# Design review: a minibinder against a DUF4242 domain-containing protein

The target was the DUF4242 domain-containing protein from Desulfuromonas acetoxidans.

Target sequence: MCCQGTWLGTVSALFSRIHLYLDKEYVMPKFVVEREIPSIGQVSAEELQAIARKSREVLNAMGTSIQWVESYVTGDKIYCVYIAENEQQILDHAAQGGFPANRICQIETMIDPTTAE

Starting binder: SAYYSPEERRIIRGHEEIMRRVRRDVSEWARQTGDYERGARIFRQYEAEIRARLRRALREAREAAAQ

Modelled complex:
């Protein structure tokens, strides 16, 4: 079973993963997950670290291709960005970790200031 | 600026995303193994490959637009 971080322990696993990114026919969807967690913006850095550790433990135990990219913590919500094969992987992570997944949106495209150029 | 079309900018951004993923994975591998010198060499090799792919993709997009 390939766990996040564990499969990166050999150079062969690293090359295999990089070549998946380079393959034009390999496309992993990206998702924004909205999580309603009252007062989450007020929790300590230590508590956020514990939450992050739990999320990583669940991801490792799942042994799937799901990848946590980053999360944005606001006053009462966390917006998490994942790369996953499908929405079900995100739901499975939420269920196993005890995290809410109030809305899951597939990212179809990204824009930034250079898009206006 | 104005020297890239919207389609060309989408191609550039796609390759930038691949570059970010490769940088992240190589950095994590180097951290886990302690082999930062080899990690840097691996990254530079893939960086060159990604840039070559970007140049080809931009050329193909320009040729298609000229059709």

Every structure and binding outcome described here was computed, not measured.

## The first helix beside target Tyr21

What Arg20Val + Arg21Ile did, basically, was leave predicted binding as it was. Binder position 20 had no lasting contact with either side chain. At position 21, isoleucine lay against target Tyr21 as arginine had, although the pose moved. This suggested that a nonpolar surface could serve there without the charge. The starting design remained the parent, the design from which the next mutant was made.

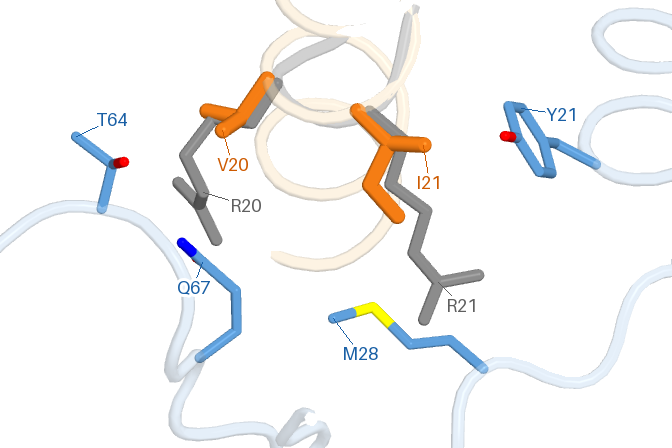
Arg21Ile and Arg20Val near target Tyr21, Met28, Thr64 and Gln67, with old side chains in gray, new ones in orange and target residues in blue. Here and below, any dashes link polar atoms that lie close in one sampled model; the text goes by what most predictions agree on, which may be fewer bonds.

## Along the target helix, from Val11 to Leu22

I read Ser1Arg + Val26Met + Arg38Lys as a loss for predicted binding. In the parent, binder Val26 rested on target Leu14 and binder Arg38 on target Val11, while Ser1 had no regular partner. The mutant could not be placed reliably, so its contacts were unknown. Methionine may have been too long for the space beside Leu14, but that change was not tested alone.

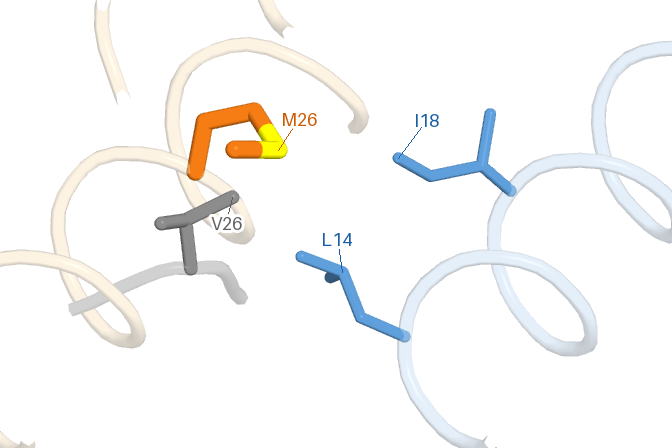
Val26Met beside target Leu14 and Ile18.

With Glu28Arg + Ile42Leu, the binder was predicted to grip the target worse. Its Glu28 had made no consistent contact, whereas Ile42, on the second helix, had sat against target Leu14 and Phe15. Leucine is similarly hydrophobic but branches farther from the backbone, so shape may have mattered. Without a trustworthy model of the mutant complex, this remained a guess.

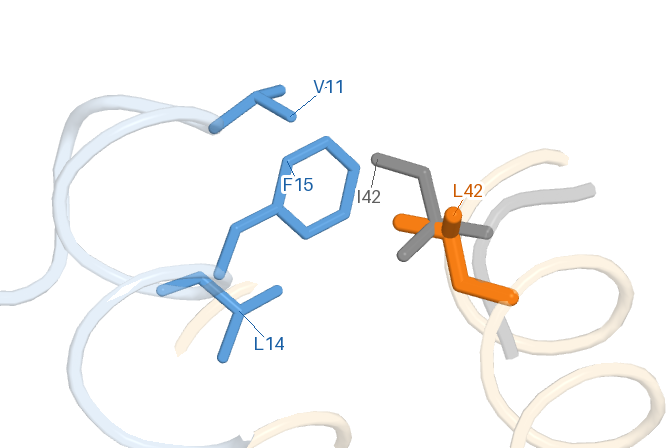
Ile42Leu with target Val11, Leu14 and Phe15.

The Trp29Gln + Arg53Met mutant was expected to bind less avidly than the parent. Binder Trp29 had covered target Val11 and Leu14, and binder Arg53 had leaned on target Leu22 while hydrogen bonding to its backbone. No dependable pose emerged. Glutamine lacks the broad ring and methionine's side chain cannot donate that bond, so either change could have been responsible.

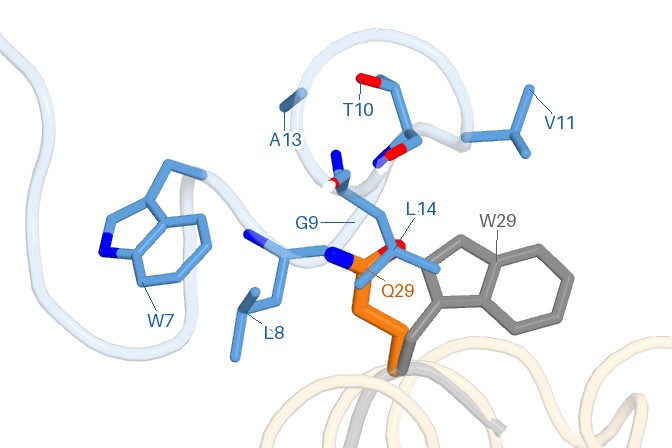
Trp29Gln among target residues including Trp7, Thr10, Val11 and Leu14.

In essence, Arg20Gln + Tyr46Asn reduced predicted binding. Binder Arg20 had no stable partner, but Tyr46 had spread across target Phe15, Ile18, His19 and Leu22, with a hydrogen bond to His19. The mutant's placement was uncertain. The likelier cause was the small, polar asparagine, which would cover little of this largely hydrophobic patch.

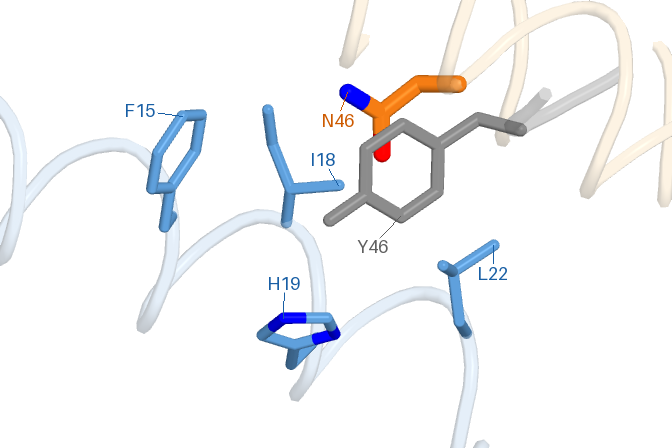
Tyr46Asn facing target Phe15, Ile18, His19 and Leu22.

As I saw it, Ser1Asn + Arg21Phe + Ile50Leu was a non-event for modelled binding. Binder Phe21 kept the contact with target Tyr21, added a backbone hydrogen bond to it and reached target Gln67 and Ile83. Binder Leu50 met target Leu22 as isoleucine had, and position 1 stayed unengaged. In the shifted pose, binder Val22 also engaged target Tyr21, and binder Arg24 bonded to target Gln67. The contacts did not explain why these additions brought no benefit, and the parent was kept.

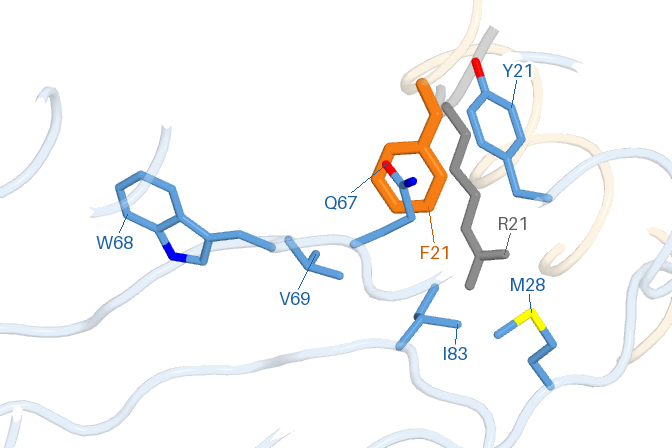
Arg21Phe with target residues including Tyr21, Gln67 and Ile83.

With Ser1Leu + Val22Asp, the computed grip on the target weakened. Binder Ser1 had been uninvolved, while Val22 had nestled against target Ile18. The mutant gave no credible pose. Aspartate probably suited this spot poorly, since taking a carboxylate out of water to face a hydrocarbon side chain is costly.

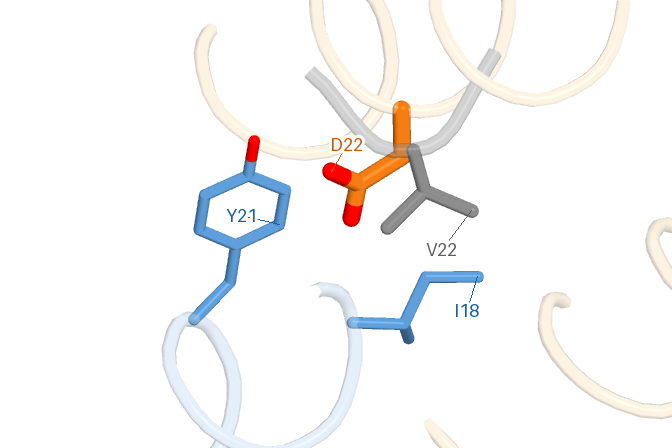
Val22Asp next to target Ile18 and Tyr21.

The Arg9Gln + Asp25Asn mutant was predicted to bind less avidly than the parent. Binder Asp25 had formed a salt bridge with target Arg17 and had both touched and hydrogen bonded to target Tyr21. Binder Arg9 had no persistent contact. Asparagine keeps aspartate's size but drops its charge, which pointed to the salt bridge, although the mutant complex was too uncertain to confirm this.

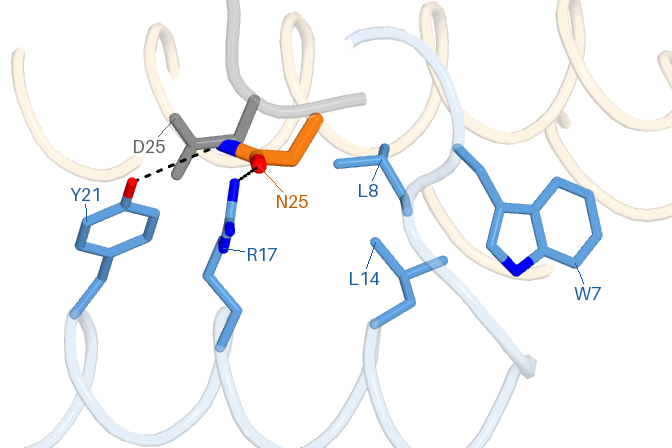
Asp25Asn with target residues including Leu14, Arg17 and Tyr21.

## The target loop beyond Leu22

What Ile18Lys + Glu28Arg did was boost predicted binding, and this mutant became the parent. Binder Ile18 had only grazed target Tyr21 and Leu22. Lysine there hydrogen bonded to the backbone of target Leu22 and Lys24 and lay along Leu22 and Val27. An amine suits the exposed carbonyls at the end of a helix, which plausibly helped.

Binder Arg28, unlike the unengaged glutamate, came close to the like charge of target Arg17, an unlikely source of benefit. The pose also moved, bringing binder Glu17 to target Val27 and binder Arg20 to target Met110, so neither change could take sole credit.

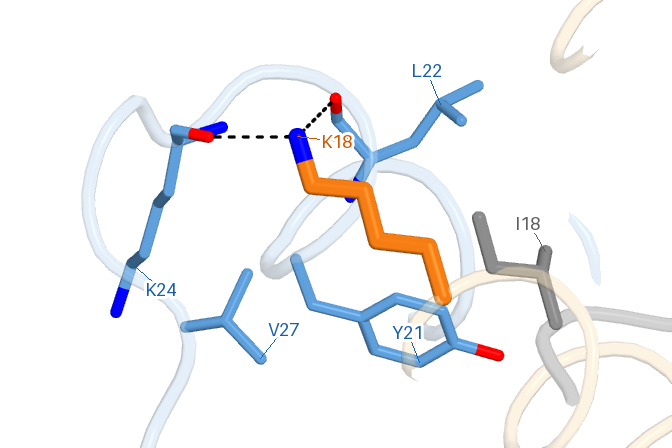
Ile18Lys beside target Tyr21, Leu22, Lys24 and Val27.

I counted Arg21Phe + Thr33Ile + Arg51Met as a loss for computed binding. In this parent, binder Arg21 donated a hydrogen bond to the backbone of target Met28. Phenylalanine kept target Tyr21 and Ile83 and added Gln67, but lost that bond. As the pose shifted, binder Glu17 and Lys18 also left target Val27. Binder position 33 only brushed target Gly9 either way, and position 51 stayed unengaged. The Met28 bond, absent from the starting design, may explain why phenylalanine had been tolerated earlier.

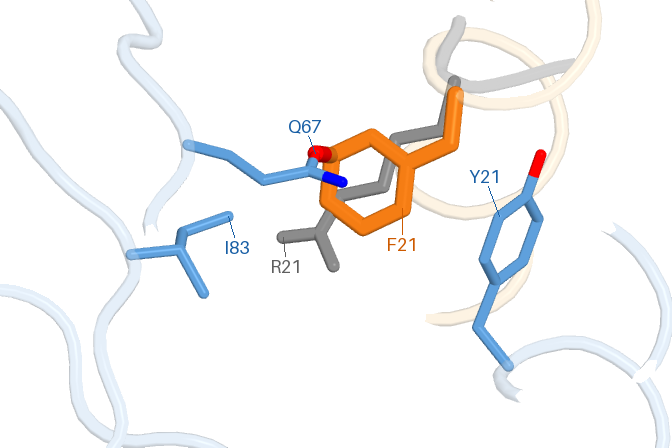
Arg21Phe against target Tyr21, Gln67 and Ile83.

## Around target Leu14 and Arg17

With Arg24Asn + Asp25Tyr + Ile42Tyr, the binder was modelled as gripping far worse. Replacing its Arg24 removed a like charge near target Arg17, which in principle should have helped. However, replacing binder Asp25 removed the salt bridge to that same arginine, and binder position 42 now carried a bulky ring where isoleucine had fitted against target Leu14 and Phe15. Lost charge pairing and crowding were both plausible, with no reliable pose to distinguish them.

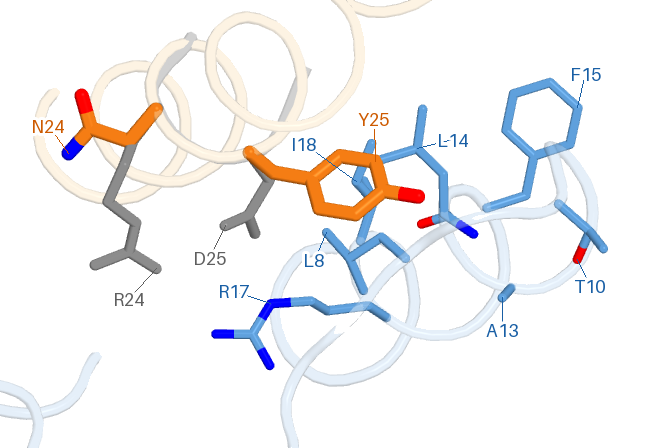
Asp25Tyr and Arg24Asn near target residues including Leu14, Arg17 and Ile18.

The Val26Gln + Trp29Phe + Arg53Glu mutant was expected to bind far less avidly than the parent. Its placement was unresolved, but each change threatened a contact. Glutamine put a polar group where valine had met target Leu14. Phenylalanine lacked the ring NH with which tryptophan could bond to the backbone of target Gly9. Glutamate reversed the charge that had paired with target Asp23, and could not keep the bond to the Leu22 backbone.

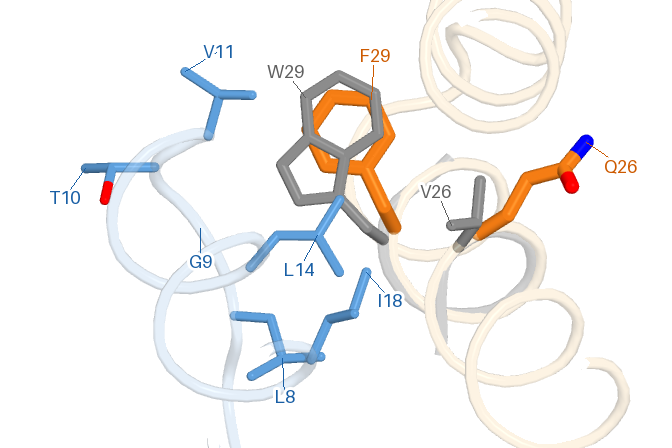
Trp29Phe and Val26Gln with target residues including Gly9, Val11, Leu14 and Ile18.

## Target Trp7, Ile18 and His19

What Tyr3Asn + Val26Ile + Thr33Ile did was raise predicted binding greatly, and all three changes passed into the new parent. Binder Ile26 sat on target Ile18, where valine had touched Leu14. Binder Ile33 met target Trp7, where threonine had only skimmed Gly9. Position 3 made no regular contact before or after.

The pose shifted so that binder Asp25 pressed against target Tyr21 and bonded to Gln67, while binder Glu17 let go of target Val27 and Lys30, and binder Lys18 of target Lys24. The added hydrophobic bulk probably favored this new seating. Thr33Ile had not reached Trp7 in its earlier mutant, so it may have depended on Val26Ile, but no mutant isolated either change.

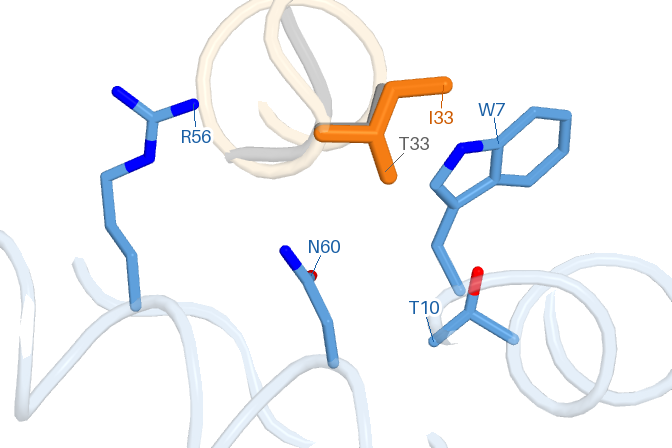
Thr33Ile with target Trp7, Thr10, Arg56 and Asn60.

To my eye, Arg38Ile + Tyr46Phe + Glu49Asp was a large loss for predicted binding. Binder position 38 still touched target Trp7, and position 49 remained at the fringe of target Leu22. Binder Phe46 kept target Phe15, Ile18 and Leu22 but, lacking the hydroxyl, lost the hydrogen bond to His19. The pose regained the earlier loop contacts and gave up the bonds between binder Asp25 and target Gln67. The hydroxyl may have helped hold the binder in register, though the other changes could have contributed.

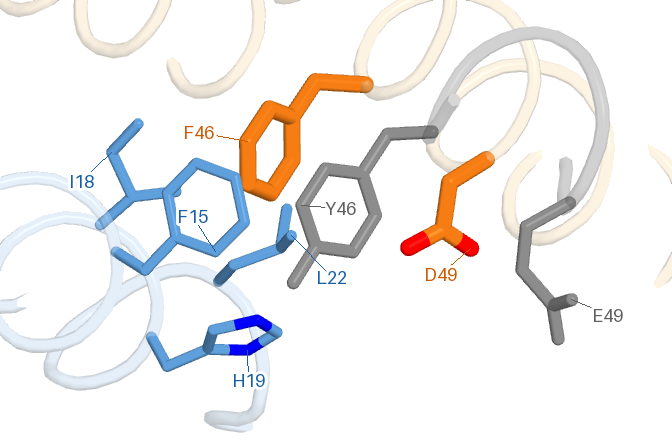
Tyr46Phe and Glu49Asp beside target Phe15, Ile18, His19 and Leu22.

## The target surface from Arg56 to Trp68

With Arg21Phe + Gln32Asn, the predicted grip was far weaker. Binder Gln32 had rested on target Leu59, made backbone hydrogen bonds with Arg56 and Asn60, and bonded to the main chain of Ile66 and Trp68. Binder Arg21 had lain against target Tyr21. The mutant yielded no convincing complex. Asparagine carries the same amide on a shorter arm and may have fallen short, but Arg21Phe had appeared in an earlier loss and could not be excluded.

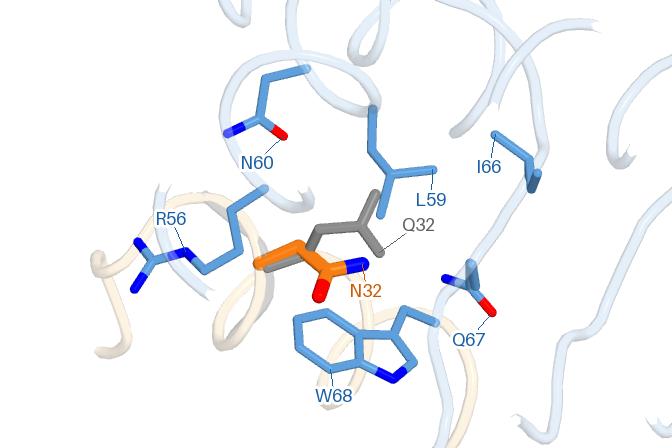
Gln32Asn among target Arg56, Leu59, Asn60, Ile66, Gln67 and Trp68.

The Ser27Ala + Gln32Glu + Glu49Leu mutant was computed to bind far less avidly than the parent. Binder Glu32 abandoned the glutamine's whole network and lay on target Trp7. Binder position 27 stayed unengaged, and Leu49 found target Tyr26. The shifted pose added contacts along the target helix but broke the bonds from binder Asp25 to target Gln67 and from binder Lys18 to target Leu22. Glutamate has glutamine's length but cannot donate to backbone carbonyls, so both reach and a donor probably mattered at position 32.

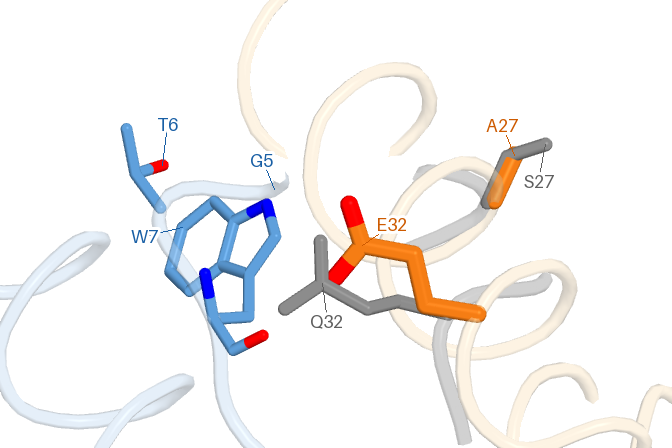
Gln32Glu and Ser27Ala near target Gly5, Thr6 and Trp7.

## The whole interface

The best design carried Tyr3Asn + Ile18Lys + Val26Ile + Glu28Arg + Thr33Ile. It was predicted to bind far better than the starting design, through a confidently modelled interface.

Final binder: SANYSPEERRIIRGHEEKMRRVRRDISRWARQIGDYERGARIFRQYEAEIRARLRRALREAREAAAQ

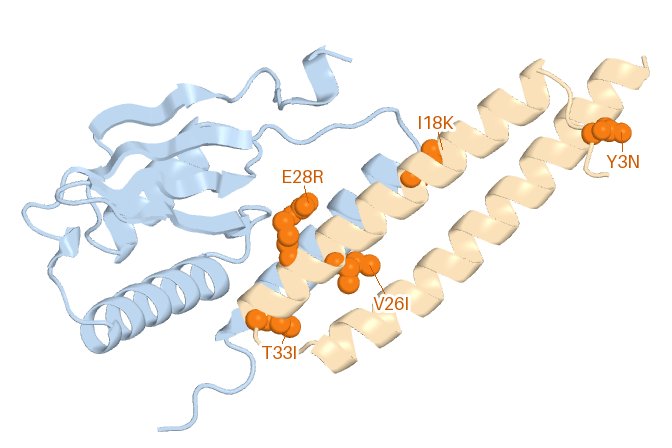
The final complex, with the target in pale blue, the binder in pale orange and side chains that differ from the start as orange spheres.

The predictions favored hydrophobic cover for target Trp7, Leu14, Phe15, Ile18 and Leu22, supplied by binder Val22, Ile26, Trp29, Ile33, Ile42, Tyr46 and Ile50. Tyr46 also offered its hydroxyl to target His19.

Around that core, they favored well-matched polar groups. Binder Asp25 paired with target Arg17 and bonded to Tyr21 and Gln67. Binder Lys18 and Arg53 donated to the backbone of target Leu22, with Arg53 also pairing with target Asp23. Binder Gln32 offered a long, neutral amide to the backbone of target Ile66 and Trp68. Nearby, binder Arg28 engaged target Gln67 and Ile83, and binder Arg31 bonded to the backbone of target Val69.

Because changes always came in groups, the cautions for single binder positions were inferences. The predictions disfavored mutants with charge at 22, methionine or glutamine at 26, a smaller residue at 29, or a different shape at 42. They also went against those lacking the acid at 25, the glutamine at 32, the hydroxyl-bearing ring at 46 or the positive charge at 53.